Mutating an antibody Fv against a DUF4253 domain-containing protein

Target, a DUF4253 domain-containing protein (residues unprefixed): MPADVLRMWVYEVSDHFDDHAAAMRRLMPQLARAMADGSLDGIGWGAHGLSRVNWRSWPAEQAAAVEAFVHAWWQDQLTAPEPPYPMEDVFETCASVARTVTPFLDGWVPGPVADGHLAHCVDDWLYDLLSDSDPFRWWYDDSRDAGVARLRTWLTQQAAPRLRACGQPDLAIRAELLALPYDERWAHPYWATASATN

Starting Fv (heavy chain H: and light chain L:, each numbered sequentially): VH: EVQLQESGPSLVKPSQTLSLTCSVTGDSITNGVWNWIRKFPGNKLEYMGYIKSSGSTDYSPSLKSRISITRDTSKNQHYLQLNSVTSEDTATYYCASARRSDIFIFDYWGQGTTLTVSS VL: DIVMTQSHKFMSTSVGHRVSITCKASQDVHVLLAWYQQKPGQSPKLLIYWITNRFTGVPDRFTGSGSGTDFTLTISNVQSEDLADYFCQQSARRPPTFGGGTKLEIK

Modelled complex:
Amino acid sequence: MPADVLRMWVYEVSDHFDDHAAAMRRLMPQLARAMADGSLDGIGWGAHGLSRVNWRSWPAEQAAAVEAFVHAWWQDQLTAPEPPYPMEDVFETCASVARTVTPFLDGWVPGPVADGHLAHCVDDWLYDLLSDSDPFRWWYDDSRDAGVARLRTWLTQQAAPRLRACGQPDLAIRAELLALPYDERWAHPYWATASATN
Amino acid sequence: EVQLQESGPSLVKPSQTLSLTCSVTGDSITNGVWNWIRKFPGNKLEYMGYIKSSGSTDYSPSLKSRISITRDTSKNQHYLQLNSVTSEDTATYYCASARRSDIFIFDYWGQGTTLTVSS
Amino acid sequence: DIVMTQSHKFMSTSVGHRVSITCKASQDVHVLLAWYQQKPGQSPKLLIYWITNRFTGVPDRFTGSGSGTDFTLTISNVQSEDLADYFCQQSARRPPTFGGGTKLEIK
């Protein structure tokens, strides 16, 4: 199946009930290969289709294949110095399909490449989180709120020490501010002395 | 230094679609947050929406049903589409850059393009 | 939406004087307040962010102050090139909103 036809089925028919779910199940091997080799333009639209179906209700072998792919893809992209997709999009895709952030955060093992991706993702998430806003755009179901709450806790407790240790003290301080109530966060002395890195 | 330049029609009829281009030089549009802001007659500025380096978008609630922001990274351009325009959409349209960590601090602006919606 | 009010649409001053332009938010915007300058025929330029921090290349005669809902842009030793519209902007709540502007005229 040509890539442009695959994109049309994934992106343009995602809201057509039974036909969409059946189409996504049939197209999953082609979609997984395209995501793995970076040939799919725009990962956010691809995740859109899969995150909207109850793939866990598929036959057990197919459901297990989706689960295995999402975790393997996350680990592969996390170790790539120049991944074909923005890591914040890879993260949201994995989290929204799995309906949890926990295994992807737990699997974010320290290392020079993984720490670089951490700094990149935190830089992308932090403004929304500090504003008590949602950093995700393609996570549609009600598991998203729990995911955001867990991400907030993980950033303050796990990511901030790593960011400081890898030479990102400004990001580390901003991540630590998430532990404060909204008003205290923005009244913090950090902002009077901080300079946006240009 | 980042430089931005808006382009598009100066006149659009009511109910038509407004389409504008922002051309960016001095940096890649994959390295920041790219915003649209408009200035109405009478000096009022209104935020419209953004597209991030990742391609992720967000829009002002008042425009969400009619607005679309897209990009072409090979041309280093991003685009504003506003559907079903009325005379109330007559304004000068600006594109502006921001940093990922401070998405609503608009550090560099284009020169603006004035669009009139008139029968 | 947070309403940003600049009570003076026009202000007049002379070279070498000091002028203060005020901005009031309809609710607490904390540190999330910026100022922009727009000279005639030009695009807006960022002056100040996070209430007090000058953007790169902004002369030190431009200072920002205030807290909560009340903010001030002060221009000391006003120069003829400071003829412009000045806008405040909040980013504490989406969408970000701007004040109506204050046109500074130099006699």
């Amino acid at each position: 199946m040509p890539a442009d036809v695959l994109r049309m089925w994934v992106y343009e028919v995602s809201d057509h009930f039974d036909d969409h779910a059946a189409a996504m199940r049939r197209l999953m091997p082609q979609l997984a290969r395209a995501m793995a080799d970076g040939s799919l333009d725009g990962i956010g639209w691809g995740a859109h289709g899969l995150s909207r179906v109850n793939w866990r209700s598929w036959p057990a072998e197919q459901a297990a294949a989706v689960e295995a792919f999402v975790h393997a893809w996350w680990q592969d992209q996390l170790t790539a110095p120049e991944p074909p997709y923005p890591m914040e999009d890879v993260f949201e895709t994995c989290a929204s399909v799995a309906r949890t952030v926990t295994p992807f955060l737990d699997g974010w093992v320290p290392g020079p490449v993984a720490d670089g991706h951490l700094a990149h993702c935190v830089d992308d998430w932090l403004y929304d989180l500090l504003s008590d806003s949602d950093p995700f755009r393609w996570w549609y179901d009600d598991s998203r709120d729990a995911g955001v709450a867990r991400l907030r806790t993980w950033l303050t407790q796990q990511a901030a020490p790593r960011l400081r240790a890898c030479g990102q003290p400004d990001l580390a301080i901003r991540a630590e501010l998430l532990a404060l109530p909204y008003d205290e966060r923005w009244a913090h002395p950090y902002w009077a002395t901080a300079s946006a890195t240009n | 230094e980042v430089q931005l330049q808006e382009s598009g029609p100066s006149l659009v009829k009511p109910s038509q679609t407004l389409s504008l281009t922002c051309s960016v030089t001095g940096d890649s549009i994959t390295n920041g947050v790219w915003n649209w802001i408009r200035k109405f007659p009478g000096n009022k500025l209104e935020y419209m929406g953004y597209i991030k380096s990742s391609g992720s978008t967000d829009y002002s609630p008042s425009l969400k049903s009619r607005i679309s922001i897209t990009r072409d990274t090979s041309k280093n351009q991003h685009y504003l589409q506003l559907n079903s325009v009325t005379s109330e959409d007559t304004a000068t349209y600006y594109c502006a850059s921001a940093r990922r960590s401070d998405i609503f601090i608009f550090d560099y602006w284009g020169q603006g393009t004035t669009l009139t919606v008139s029968s | 939406d947070i309403v940003m009010t600049q009570s003076h649409k026009f202000m007049s001053t002379s070279v070498g004087h000091r002028v203060s332009i005020t901005c009031k938010a309809s609710q607490d915007v904390h540190v999330l307040l910026a100022w922009y300058q727009q000279k005639p025929g030009q695009s807006p330029k960022l002056l100040i962010y996070w209430i007090t921090n000058r953007f790169t290349g902004v002369p030190d005669r431009f200072t920002g102050s205030g807290s909560g809902t009340d903010f001030t842009l002060t221009i000391s030793n006003v120069q003829s090139e400071d003829l412009a519209d000045y806008f405040c902007q909040q980013s504490a709540r989406r969408p970000p909103t701007f004040g109506g502007g204050t046109k500074l005229e130099i006699k």

All structures and outcomes here were predicted by computation, and none was measured.

Variant 1. Carrying L:V31Y/L:R93M, the binder was predicted to be much weaker than the running best, which was the starting design. L:V31 in CDR-L1 had rested against the target's W186 and W191, and L:R93 in CDR-L3 against Y182. The variant could not be placed reliably on the target. Tyrosine may have been too large for the space beside the tryptophans, and methionine removed a positive charge, but the effects could not be separated. Neither mutation was kept.

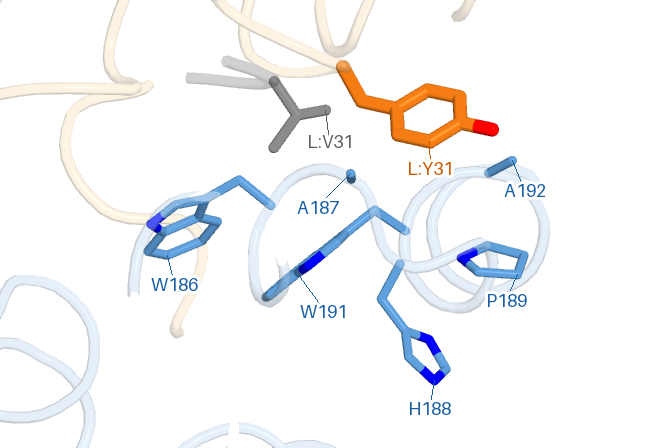
L:V31Y near target W186 and W191, with the old side chain in gray, the new one in orange and target residues in blue. Dashes in these pictures mark polar contacts in a single prediction; the text counts only contacts that most of the models share.

Variant 2. The H:S101H/H:I103R variant's predicted binding underperformed the running best. In CDR-H3, the backbone of H:S101 had hydrogen-bonded to R174, and H:I103 had lain against Y127. The new pose was uncertain. Histidine might have crowded the loop, or arginine might have been a poor substitute for a hydrophobic contact so near the positive R174. Both were dropped.

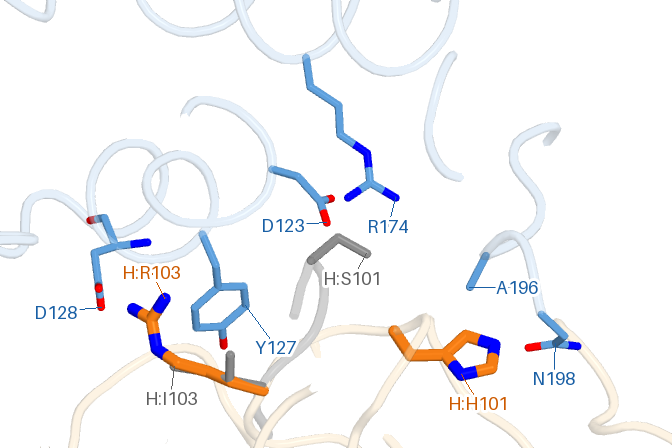
H:S101H/H:I103R laid onto the earlier design's pose, near target D123, Y127 and R174.

Variant 3. L:N53D probably impaired binding. This CDR-L2 asparagine had only grazed W191, A192 and A194, and the aspartate version yielded no trustworthy pose. Such light contacts did not explain the loss, although an added negative charge might have been unwelcome on a target rich in acidic residues. L:N53 was retained.

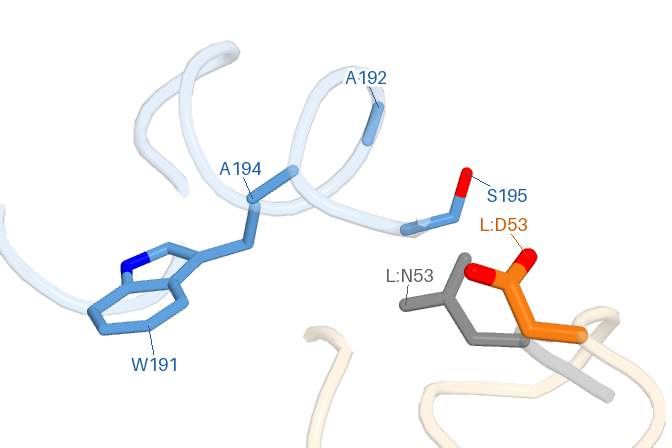
L:N53D near target W191, A192, A194 and S195.

Variant 4. Here L:L32A sharply lowered predicted binding. The CDR-L1 leucine had sat against W186 on a target helix, and with alanine the model did not settle on a binding mode. As the mutation was made alone, it marked L:L32 as important, presumably because a methyl group could not cover the tryptophan as leucine had. The running best was unchanged.

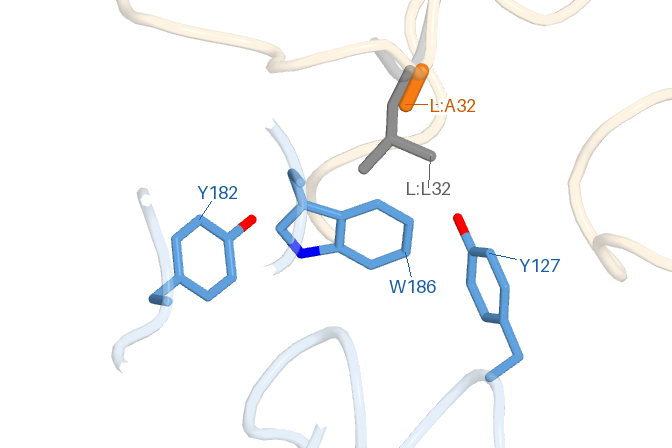
L:L32A laid onto the earlier design's pose, near target Y127, Y182 and W186.

Variant 5. Carrying H:S56W/L:L32W, the binder was expected to be far weaker than the running best. H:S56 in CDR-H2 had made only glancing contact with R137 and W138, while L:L32 had leaned on W186. No dependable complex emerged. Together with variant 4, this suggested that L:32 needed a close fit, though the tryptophan at H:56 could also have been responsible. The pair was discarded.

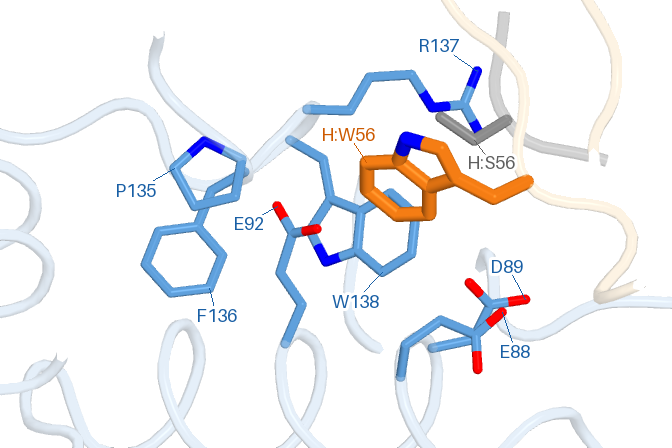
H:S56W near target D89, E92, R137 and W138.

Variant 6. The L:L32V/L:R94N variant's computed binding fell far short of the running best. Valine shortened the side chain facing W186. Asparagine removed the charge with which L:R94 in CDR-L3 had formed a salt bridge to D128, even as it removed a possible repulsion from R137. The pose was unresolved, and either substitution could have caused the loss. Neither was carried forward.

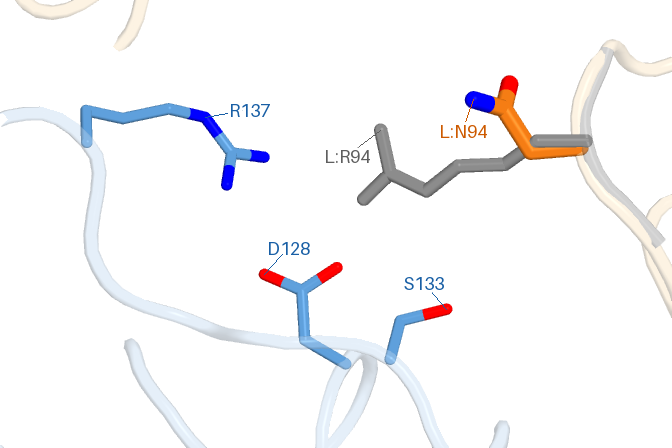
L:R94N laid onto the earlier design's pose, near target D128, S133 and R137.

Variant 7. L:V31I probably made no appreciable difference to binding. Isoleucine touched W186 and W191 just as valine had. The site apparently accepted a slightly larger branched hydrophobic residue without gaining from it, so L:V31 stayed.

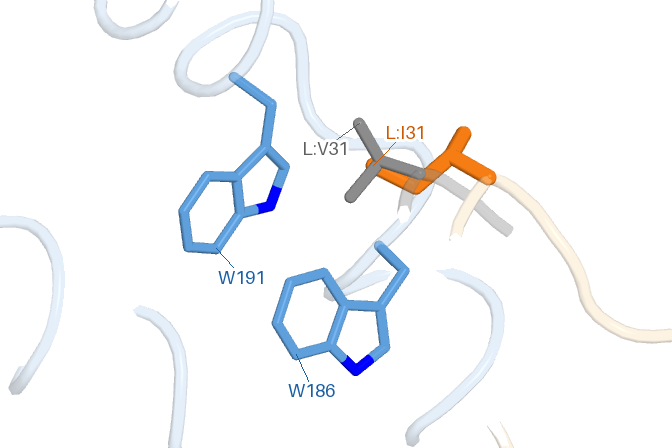
L:V31I beside target W186 and W191.

Variant 8. Here L:Y49R raised predicted binding. This framework tyrosine had lain against A196 and hydrogen-bonded to its backbone, whereas arginine reached N198 at the end of the same target loop. Elsewhere, H:K52 gained contact with Y127, the H:G55 backbone hydrogen-bonded to R137, and L:N53 met S195. Arginine formed no salt bridge, so the benefit may have come from a small resettling of the interface or from added positive charge near an acidic target. This variant became the running best.

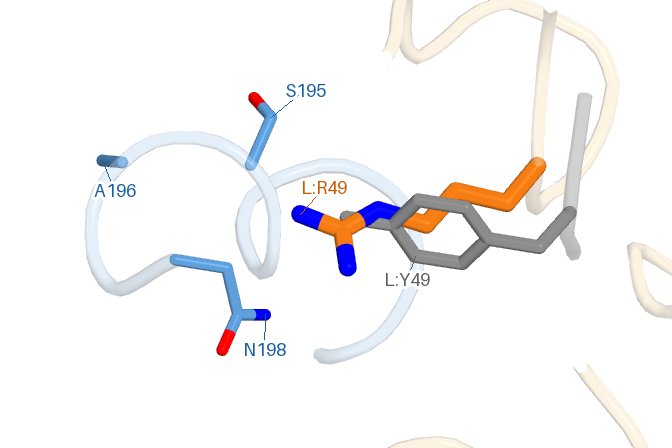
L:Y49R near target S195, A196 and N198.

Variant 9. Carrying L:R94K, the binder was predicted to be much weaker than the running best. L:R94 had formed a salt bridge with D128, hydrogen-bonded to the Y127 backbone and touched S133. With lysine, the binder's position became unreliable. Charge alone was evidently insufficient, perhaps because arginine's longer reach and flat guanidinium group let it engage several partners at once. Arginine was kept.

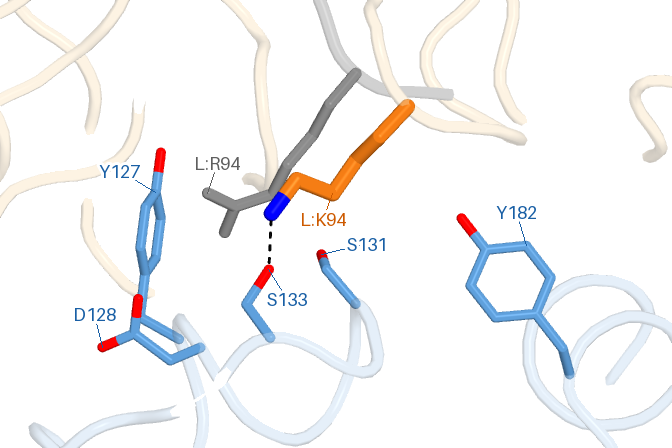
L:R94K near target Y127, D128 and S133.

Variant 10. The L:N53Q variant's modelled binding paralleled the running best. Glutamine preserved asparagine's contact with S195 and added a hydrogen bond to it, while L:R49 gained one to the S195 backbone. These bonds brought no clear benefit, possibly because they merely replaced bonds to water along a flexible loop. The mutation was not adopted.

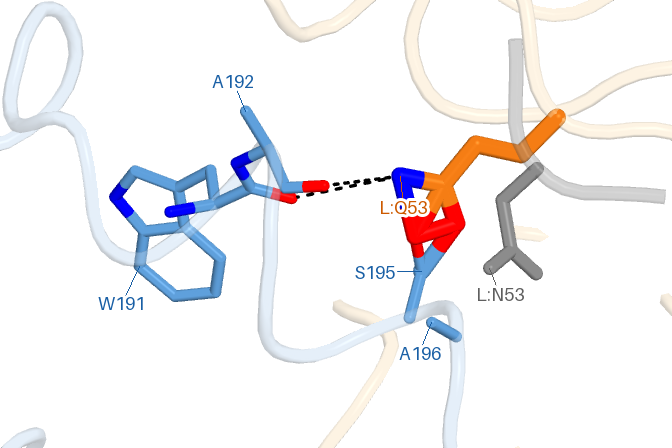
L:N53Q near target W191, A192, S195 and A196.

Variant 11. H:Y50R/L:R93M probably impaired binding severely. In the running best, H:Y50 of CDR-H2 had contacted Y127 and hydrogen-bonded to D128, and L:R93 had combined its Y182 contact with a salt bridge to D183. The variant had no well-defined pose. L:R93M had also been in variant 1, but was never tested alone, and an arginine at H:50 might have competed with L:R94 for D128. Both mutations were left behind.

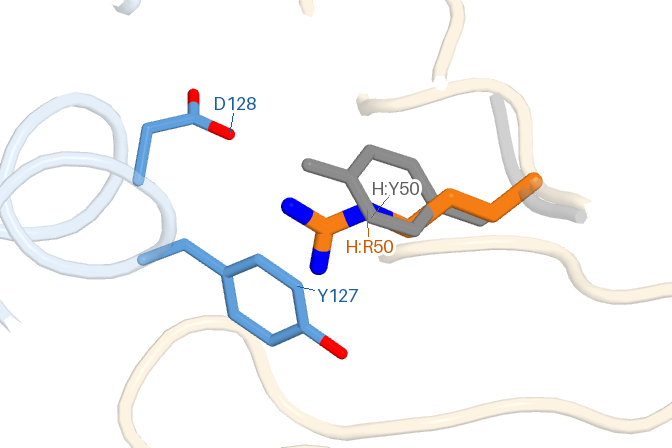
H:Y50R laid onto the earlier design's pose, near target Y127 and D128.

Variant 12. Here H:G55E raised computed binding. The CDR-H2 glycine had offered only a backbone hydrogen bond to R137. Glutamate lay against G42 and hydrogen-bonded to the backbones of I43 and G44, while its own backbone bonded to D89. H:S54 gained contact with P86 and H:F104 with Y127, although L:R93 lost its salt bridge to D183. Backbone NH groups at the start of a helix suit a carboxylate, which may have outweighed the like charge of nearby D89. The running best now carried H:G55E and L:Y49R.

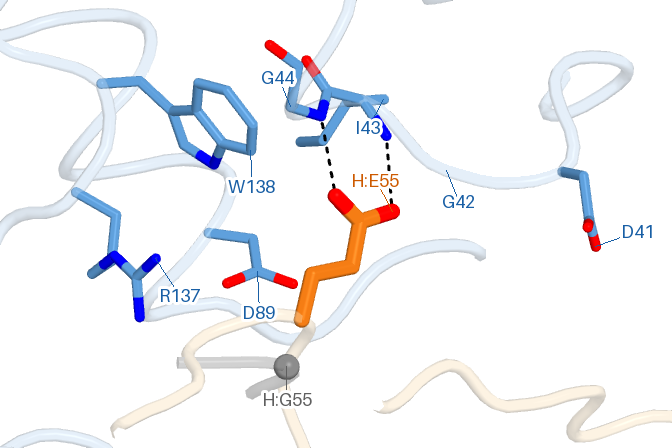
H:G55E near target G42, I43, G44, D89 and R137.

Variant 13. Carrying H:I103T/L:N53T, the binder was expected to be far weaker than the running best. H:I103 had touched Y127, L130 and W186, but the smaller, more polar threonine reached only Y127. At L:53, threonine still touched S195 but lost asparagine's hydrogen bonds to its side chain and backbone. Contacts of H:V33 and H:Y50 with Y127, and of H:K52 with D124, also disappeared. Reduced hydrophobic coverage was a plausible cause, though neither mutation was isolated. The variant was set aside.

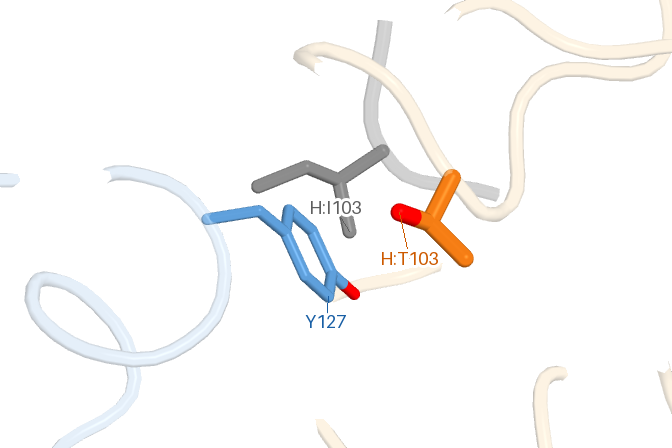
H:I103T beside target Y127, with the old binder laid onto the new pose.

Variant 14. The H:S54K/H:S56R variant's predicted binding outperformed the running best by a wide margin. H:S54 had touched P86 and E88 and hydrogen-bonded to D89; lysine instead formed a salt bridge with D41. H:S56 had only brushed P135 and R137; arginine formed salt bridges with D89 and E92 and a hydrogen bond to the P135 backbone, despite lying near the positive R137. The pose shifted. H:R100 gained a salt bridge to E88 and contact with H120, and H:R99 bonded to the T197 backbone, while H:V33 and H:Y50 left Y127 and H:Y50 lost its bond to D128. Long basic side chains probably suited this acidic patch better than serines, although their separate contributions remained unknown. Both joined the running best.

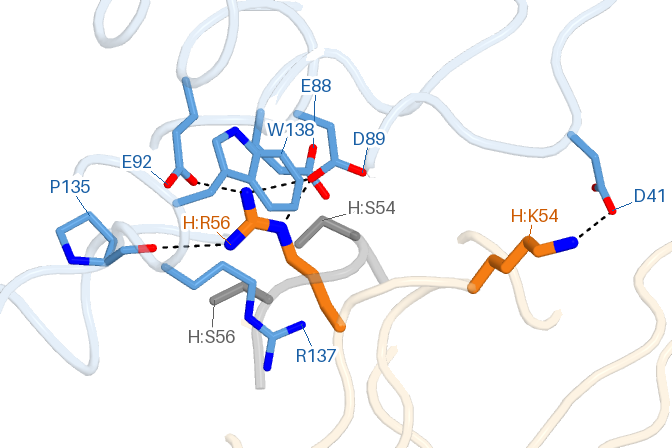
H:S54K/H:S56R near target D41, D89, E92, P135 and R137.

Variant 15. H:K52R/L:N53Q probably impaired binding greatly. H:K52 in CDR-H2 had formed a salt bridge with D124, and L:N53 had by now hydrogen-bonded to the backbones of W191, A192 and A194. The model could not position this variant with any certainty. The neutral result for L:N53Q in variant 10 cast suspicion on the bulkier arginine, but the pose had since shifted, and glutamine might no longer have fitted. Neither was kept.

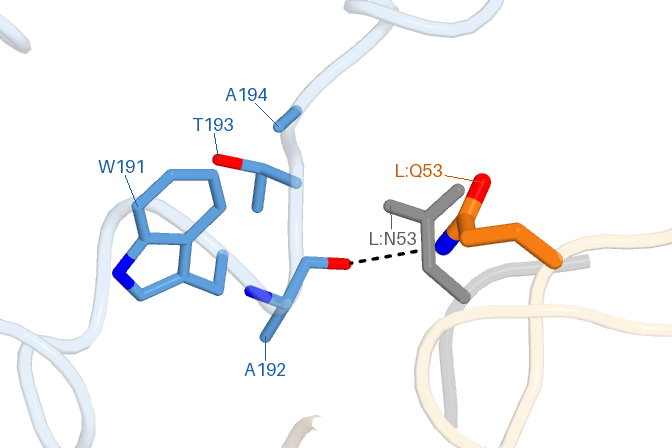
L:N53Q near target W191, A192, T193 and A194.

The best design overall was variant 14, carrying H:S54K/H:G55E/H:S56R/L:Y49R. It was predicted to bind far better than the starting design, with a confidently modelled interface.

Final Fv: VH: EVQLQESGPSLVKPSQTLSLTCSVTGDSITNGVWNWIRKFPGNKLEYMGYIKSKERTDYSPSLKSRISITRDTSKNQHYLQLNSVTSEDTATYYCASARRSDIFIFDYWGQGTTLTVSS VL: DIVMTQSHKFMSTSVGHRVSITCKASQDVHVLLAWYQQKPGQSPKLLIRWITNRFTGVPDRFTGSGSGTDFTLTISNVQSEDLADYFCQQSARRPPTFGGGTKLEIK

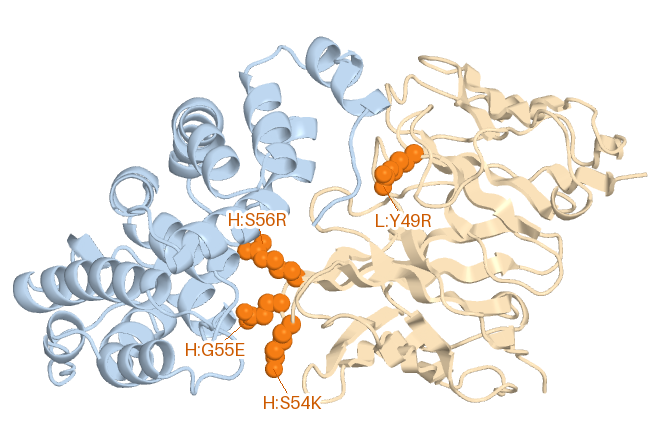
The whole final complex, with the target in pale blue, the binder in pale orange and side chains that differ from the start as orange spheres.

For this target, the predictions favored basic side chains facing its acidic residues: H:K54 at D41 and H:R56 at D89 and E92. The final model also paired H:K52 with D124, H:R99 with D123, H:R100 with E88 and D124, and H:D102 with R174, though none of these was mutated alone. D128 favored arginine specifically at L:94. Glutamate was favored over glycine at H:55, although its hydrogen bonds did not survive the shift in pose, and arginine over tyrosine at L:49 beside the target's terminal loop.

The target's aromatic patch favored closely fitting hydrophobic residues: leucine at L:32 against W186, valine or isoleucine at L:31 against W186 and W191, and, less certainly, isoleucine at H:103 against Y127. A neutral amide suited L:53, with asparagine the safer choice. The predictions argued most directly against alanine at L:32, lysine at L:94 and aspartate at L:53. Large aromatics at L:31 or L:32, polar or charged replacements at H:103, arginine at H:50 or H:52, and methionine at L:93 were disfavored only in combination with other mutations.